User: The target is a DUF465 domain-containing protein from Pseudomonas: MPVKHDLLADLKLNKEELAQHRSKDPRLHQLLDQYDNVDKEVLAAESALAADGPLRTLKERRLKVKKQIVERLRGL
The starting antibody Fv, numbered sequentially along its heavy (H:) and light (L:) chains, is: VH: EVQLLESGGGLVQPGGSLRLSCAASGFTFRRFDMNWVRQAPGKGLEWVSSISSGGGSTYYADSVKGRFTISRDNSKNTLYLQMNSLRAEDTAVYYCAGENDDDVIDVWGQGTTVTVSS VL: DIQMTQSPSSLSASVGDRVTITCRSSQRISHFVNWYQQKPGKAPKLLIFVDFILESGVPSRFRGSGSETDFTLTISGLQPEDSATYYCQQYDDNSFTFGGGTKVEIK

Modelled complex:
């Protein structure tokens, strides 16, 4: 795969650091749950070879949630 | 190793046609949206066209709409751009570009040169 | 389509300087701005996506910021290898639009 989606790499955190942030910040916890849910929807749609329009919409939603997570971690 | 290799550029007269190809390797081509981006000599980047991973949705810049057709053959890992009714302003280096899992243009080919001149 | 007005069109700066490149969209961006670096004779390289996330391997001296219509790329501590042309690019609905580019030269 040319580029795998990798939330930890984009956040520049390891798994333990992210878990600590998650436990201390309820809004971040919610955003991470949203990311996990939409990511599962994307992966399921990819496995089912879903139509291009719905898949693109899911990927856009995932990226918007990723942006919110990064903003939250940067204190923005 | 991810690679995109464009071909099919050349010299053509105004009103002529060319077909560009882009051979993809090193990744699962059918899973990613693909784009053509061009750059006129000494000028900036201009997005030309996009095609969805399955080929069902296509999009075009206003400057090429009705003249250019993007297509892909996922069985051959190849992207195409059919260019008709070429004009002098279509003279550019044409890049094949692939989106990553976040639908961000991330992988680029080396480009192929199209010159439209009398 | 959304127009991206990039400024300045060129700049000249010394190693170690802080430089700022701006892009202004013709309307509010509901999606993202990405930043690309291009050196002469080479294809563009993704630097920053989703306004401010650094691509893997991109030095931390690069920083993206902005919102709605105004977006910036800042290079803090300019290096000789940063001599290139920089492009902003929006992704909105079904199209991409690049800015006109900013050529960065080292004095």
């Amino acid at each position: 795969m040319p580029v795998k989606h990798d939330l930890l790499a984009d956040l520049k955190l390891n798994k333990e650091e992210l878990a600590q942030h998650r436990s201390k910040d309820p809004r971040l916890h919610q955003l991470l749950d949203q990311y996990d849910n939409v990511d599962k929807e994307v992966l399921a749609a990819e496995s089912a070879l879903a139509a291009d329009g719905p898949l693109r919409t899911l990927k856009e939603r995932r990226l918007k949630v990723k942006k919110q997570i990064v903003e939250r971690l940067r204190g923005l | 190793e991810v690679q995109l290799l464009e071909s099919g550029g050349g010299l053509v007269q105004p009103g002529g046609s060319l077909r560009l190809s882009c051979a993809a390797s090193g990744f699962t081509f059918r899973r990613f949206d693909m784009n053509w981006v061009r750059q006129a000599p000494g000028k900036g980047l201009e997005w030309v066209s996009s095609i969805s991973s399955g080929g069902g949705s296509t999009y075009y810049a206003d400057s090429v709409k009705g003249r250019f057709t993007i297509s892909r053959d996922n069985s051959k890992n190849t992207l195409y751009l059919q260019m008709n009714s070429l004009r002098a302003e279509d003279t550019a280096v044409y890049y094949c570009a692939g989106e990553n899992d976040d639908d961000v243009i991330d992988v680029w080919g080396q480009g192929t040169t199209v010159t439209v001149s009398s | 389509d959304i127009q991206m007005t990039q400024s300045p069109s060129s700049l000249s700066a010394s190693v170690g300087d802080r430089v700022t490149i701006t892009c202004r969209s013709s309307q509010r961006i509901s999606h993202f701005v990405n930043w690309y670096q291009q050196k002469p004779g080479k294809a563009p390289k993704l630097l920053i996506f989703v306004d401010f996330i650094l691509e893997s391997g991109v030095p931390s001296r690069f920083r993206g910021s902005g919102s709605e219509t105004d977006f910036t790329l800042t290079i803090s501590g300019l290096q000789p290898e940063d001599s290139a042309t920089y492009y902003c690019q929006q992704y909105d609905d079904n199209s991409f639009t690049f800015g006109g580019g900013t050529k960065v030269e080292i004095k």

Expert: All structures and binding effects described here come from computation, not from experiment.

User: What does the first trial, L:F52L in CDR-L2, do?

Expert: It is predicted to be helpful and becomes the reference, the running best. The phenylalanine lies against the target's K67, V70, E71, R74 and L76. Leucine gives up L76, keeps the rest and adds a backbone hydrogen bond to R74. The smaller side chain may let the loop settle closer to this helix.

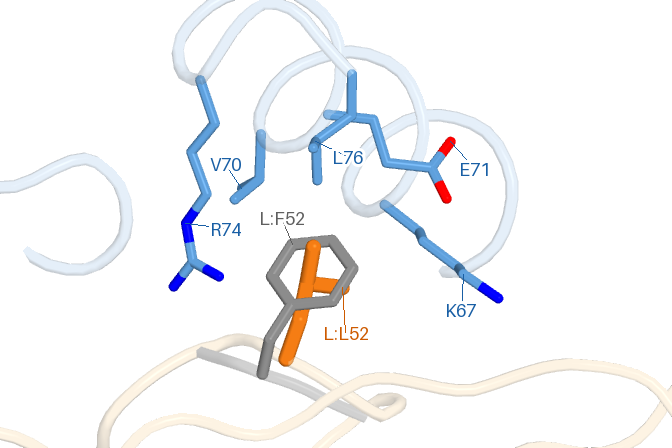
L:F52L beside K67, V70, E71, R74 and L76, with the old side chain gray, the new one orange and target residues blue. Throughout, dashed lines are the polar contacts of just the one model drawn; the text counts only contacts that most of the models share.

User: What about L:D93N in CDR-L3?

Expert: Predicted binding is stronger, so this joins L:F52L in the reference. The aspartate only grazes R56, and asparagine has no lasting target contact. Any benefit is probably indirect: H:E99 and H:D103 pick up contacts with R56, although H:D101 loses a hydrogen bond to H5.

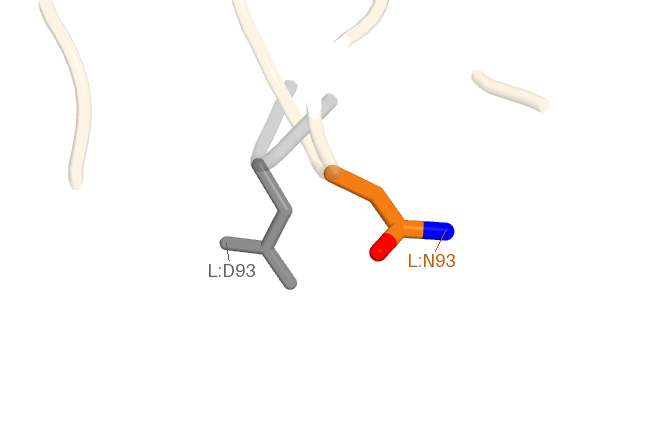
L:D93N, with no target residue near enough to show.

User: And L:D51E in CDR-L2?

Expert: This substitution is expected to enhance affinity and is carried forward too. Both acids form a salt bridge with K67, but the longer glutamate may reach it with better geometry. Elsewhere, L:F49 gains contact with L63, and H:S57 with D52.

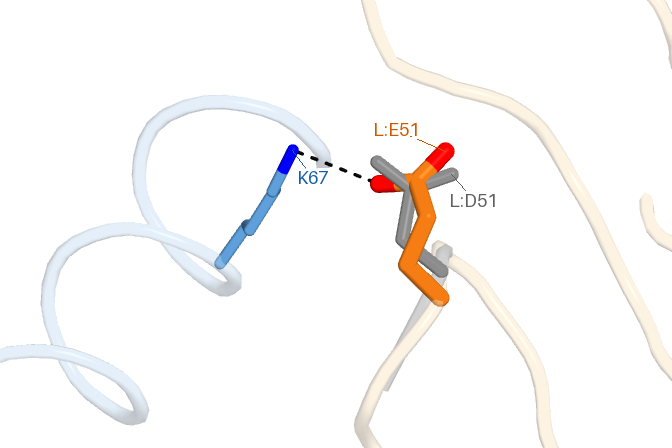
L:D51E next to the target's K67.

User: How does H:D102V in CDR-H3 fare?

Expert: It is expected to be a weaker binder, so the reference stands. The aspartate, though near the like-charged D10, forms salt bridges with R62 and K66 and touches L63. Valine cannot pair with those charges, and it ends up against R56, K59 and E60 as the pose shifts. The acid seems to anchor the loop.

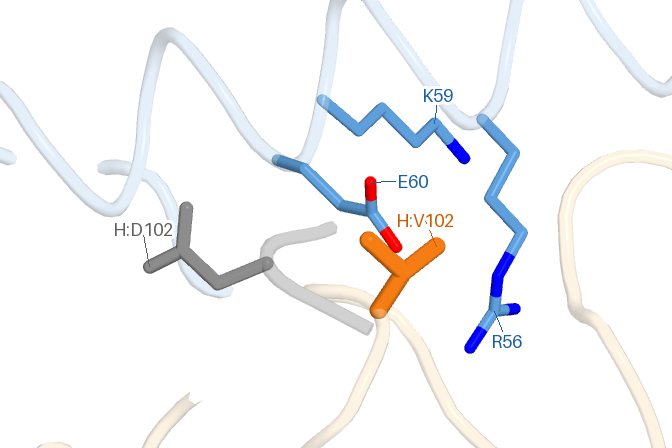
H:D102V with R56, K59 and E60, the old binder overlaid on the new pose.

User: What happens with L:N94Y in CDR-L3?

Expert: It is predicted to be harmless but no real gain, and is not kept. Asparagine makes no stable target contact, while tyrosine rests against R56. Aromatic rings often suit arginine, yet this contact apparently adds little.

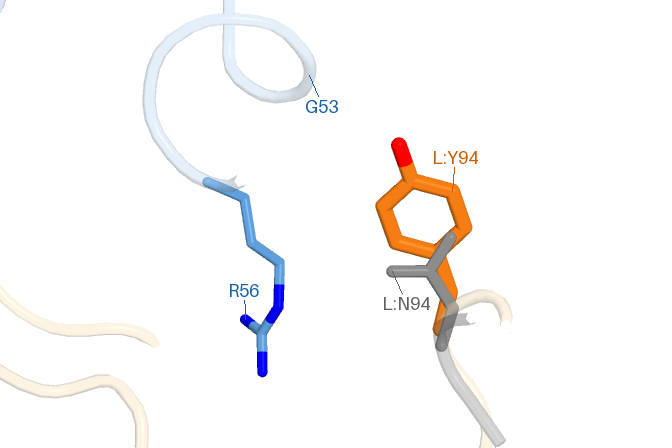
L:N94Y near the target's G53 and R56.

User: What does H:E99Y in CDR-H3 do?

Expert: This variant is inferior by the score and is dropped. Either side chain only brushes P2, so direct contacts explain little. However, H:S52 and H:S57 lose contacts with D52, and although H:S53 gains a hydrogen bond there, the acidic H:D33 comes close to that same acid. The bulky ring may disturb neighboring loops.

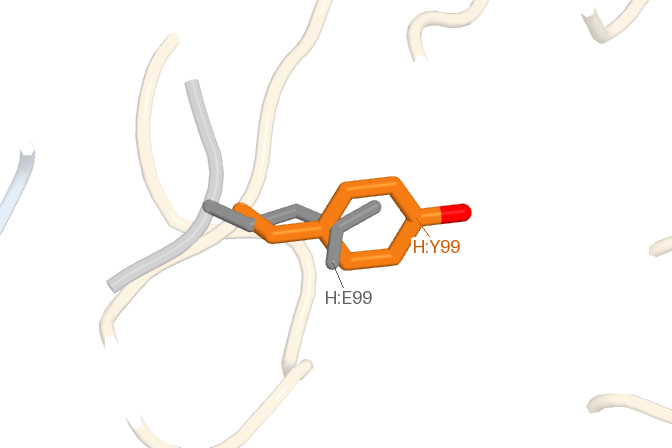
H:E99Y, with no target residue within drawing range.

User: And L:S95N in CDR-L3?

Expert: Predicted binding is about the same, and the reference keeps serine. Neither residue engages the target consistently, which fits the lack of effect.

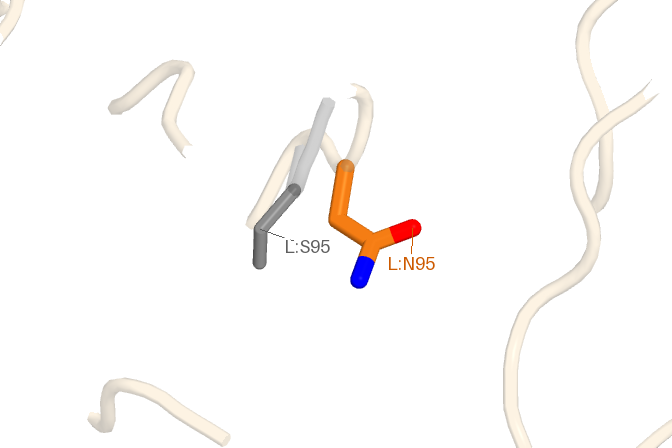
L:S95N, shown without target residues because none is close.

User: How about H:V104Y in CDR-H3?

Expert: It is expected to reduce affinity sharply and is set aside. Valine hardly reaches L63, whereas tyrosine sits against it, but L:F49 loses its own contact with L63. The larger ring probably crowds out a better-placed partner.

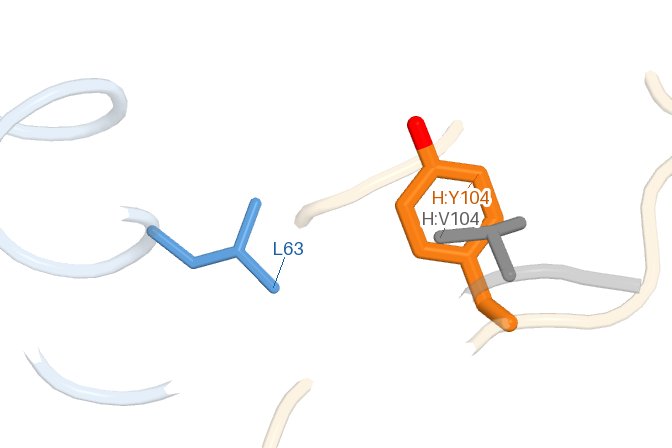
H:V104Y beside the target's L63.

User: What comes of L:I53L in CDR-L2?

Expert: The result is expected to be a much weaker binder, so isoleucine stays. Both isomers touch D10, K66 and V70. With leucine, though, L:F49 moves from L63 to H5, and L:L54 loses its backbone hydrogen bond to K12. Isoleucine's branching near the backbone may keep these neighbors in position.

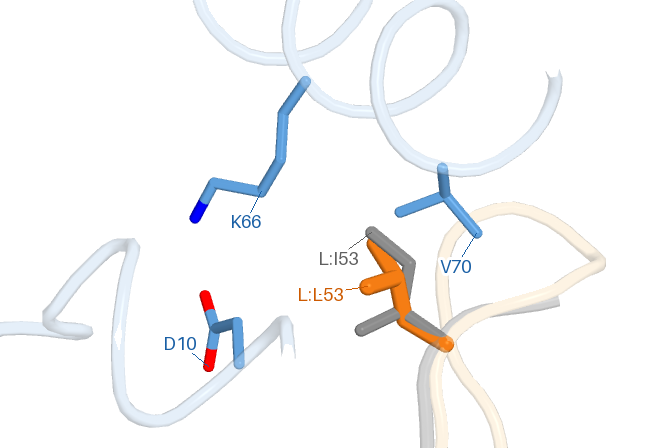
L:I53L among D10, K66 and V70.

User: What about H:D101V in CDR-H3?

Expert: Predicted binding is far weaker, and the reference is unchanged. The aspartate touches K4, hydrogen-bonds to H5 and makes a backbone hydrogen bond to R62. Valine merely leans on H5. H:D103 also loses its salt bridge with K59 and nears the like-charged E60, while L:F49 leaves L63. The aspartate's polar contacts probably help align the whole loop.

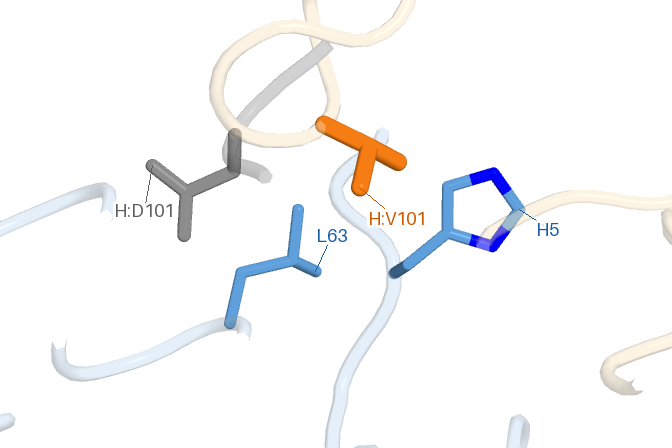
H:D101V with H5 and L63, the old binder superimposed on the new pose.

User: And H:S52H in CDR-H2?

Expert: This is predicted to be harmless, without an advantage that would change the reference. Serine and histidine each touch D52 and hydrogen-bond to it, suggesting that a polar partner of either size will serve.

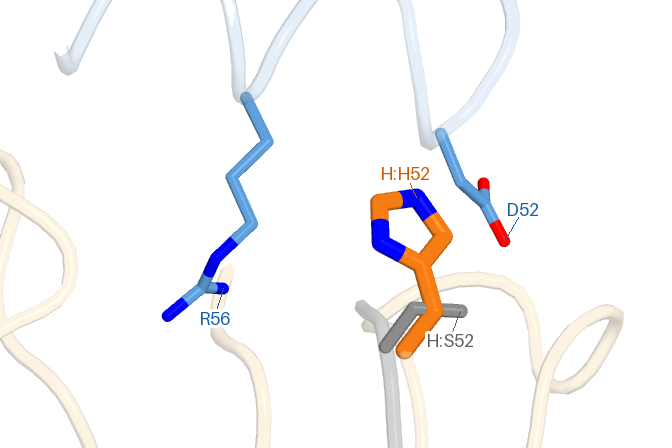
H:S52H near the target's D52 and R56.

User: What does H:D102S in CDR-H3 do?

Expert: It is predicted to be very harmful and is not kept. Serine replaces the salt bridges to R62 and K66 with just a hydrogen bond to K66, and both this position and L:F49 lose touch with L63. Together with the valine trial, this suggests that the negative charge matters and polarity alone is not enough.

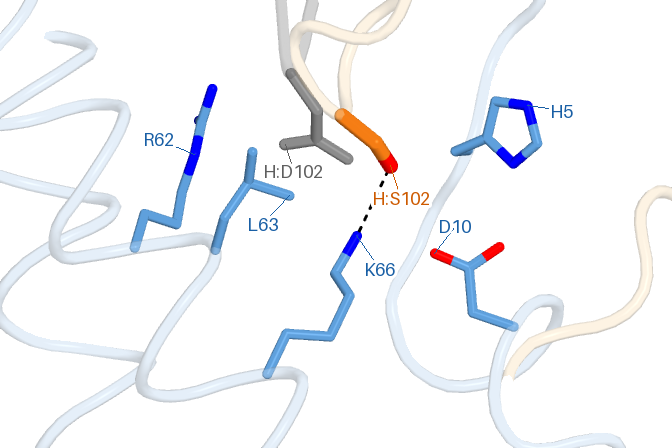
H:D102S with H5, D10, R62, L63 and K66.

User: How does the framework substitution L:F49N fare?

Expert: It is far inferior by the score, so phenylalanine remains. The ring covers L63, whereas the small, polar asparagine finds no steady partner on the target. Losing that hydrophobic contact is the likely cost.

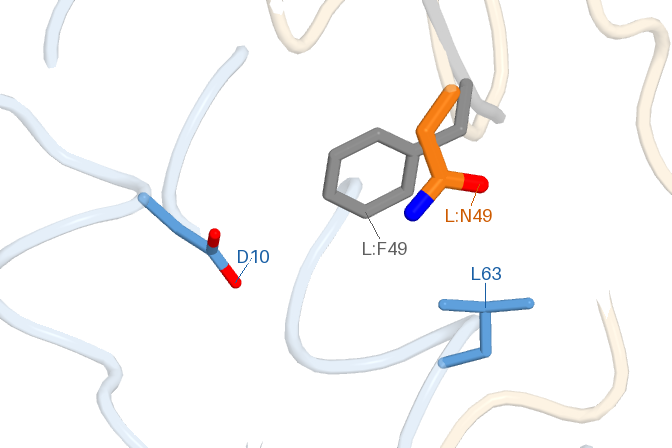
L:F49N near the target's D10 and L63.

User: And L:F49R at the same position?

Expert: Arginine is expected to reduce affinity, though less severely than asparagine, and is also dropped. It trades the L63 contact for a salt bridge with D10, while approaching the positive K66. The new ion pair may compensate in part, but the site seems to prefer the hydrophobic ring.

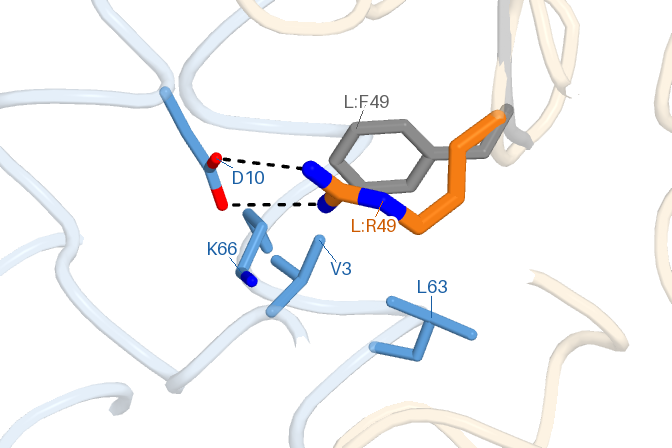
L:F49R with V3, D10, L63 and K66.

User: What happens with H:G26V in CDR-H1?

Expert: Expected affinity is essentially unchanged, and glycine stays. It has no persistent target contact, while valine reaches M1. Chain ends are often mobile, which may be why touching this one earns so little.

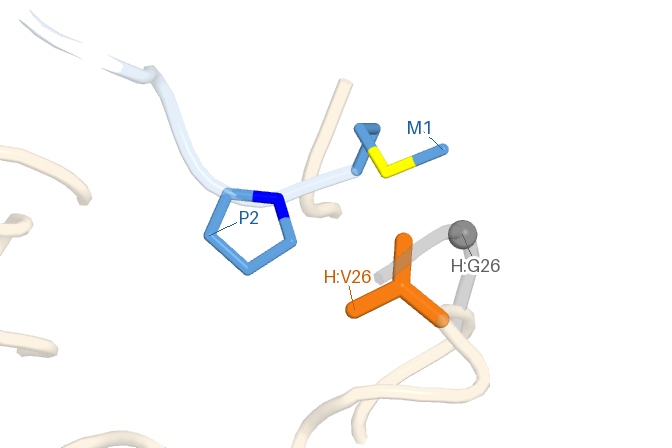
H:G26V beside the target's M1 and P2.

User: What about L:F32D in CDR-L1?

Expert: The variant is about level with the reference by the score and does not replace it. Phenylalanine lies against L63 and K64, whereas aspartate forms a salt bridge with K67. The electrostatic gain plausibly offsets the lost packing.

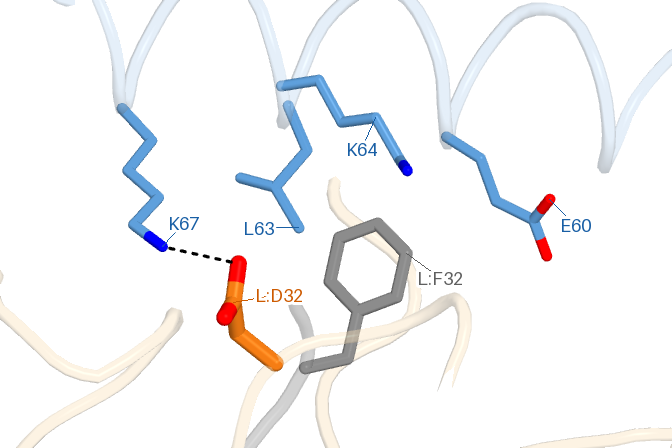
L:F32D with E60, L63, K64 and K67.

User: Which design is best overall?

Expert: The reference carrying L:F52L, L:D93N and L:D51E is expected to be a much stronger binder than the starting design, although its modelled interface is only moderately confident.

Its sequence is: VH: EVQLLESGGGLVQPGGSLRLSCAASGFTFRRFDMNWVRQAPGKGLEWVSSISSGGGSTYYADSVKGRFTISRDNSKNTLYLQMNSLRAEDTAVYYCAGENDDDVIDVWGQGTTVTVSS VL: DIQMTQSPSSLSASVGDRVTITCRSSQRISHFVNWYQQKPGKAPKLLIFVELILESGVPSRFRGSGSETDFTLTISGLQPEDSATYYCQQYDNNSFTFGGGTKVEIK

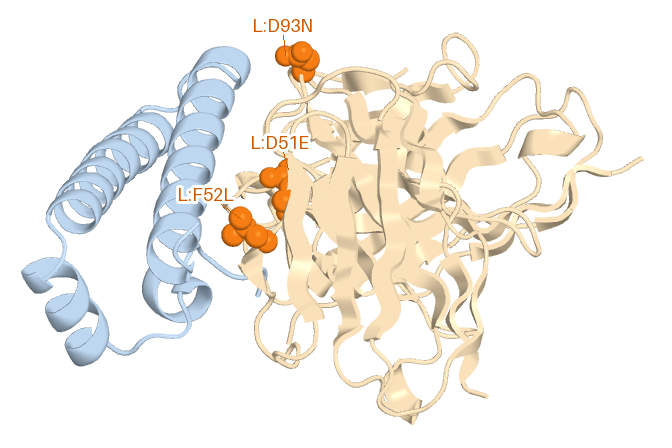
The final complex, with the target pale blue, the binder pale orange and the side chains that differ from the start as orange spheres.

User: What does this target want from a binder?

Expert: The predictions favor acids facing a lysine- and arginine-rich helical surface, with well-fitted hydrophobic groups around L63 and V70. In CDR-H3, they favor aspartate at H:D102 for R62 and K66, and at H:D101 for hydrogen bonds near H5 and R62. H:D103 and H:D33 pair with K59 and R56, though neither is varied in these trials.

On the light chain, the preference is for the longer acid L:E51 at K67, the compact L:L52 and beta-branched L:I53 against V70, and the ring of L:F49 over L63. That last contact disappears in every trial with a large predicted loss. The neutral L:N93 seems to help indirectly.

The predictions disfavor removing the acids at H:D101 or H:D102, putting polar or charged residues at L:F49, introducing tyrosine at H:E99 or H:V104, and even swapping L:I53 for leucine. H:G26, H:S52, L:F32, L:N94 and L:S95 tolerate the substitutions tried, but the new contacts made at these positions bring no clear predicted gain.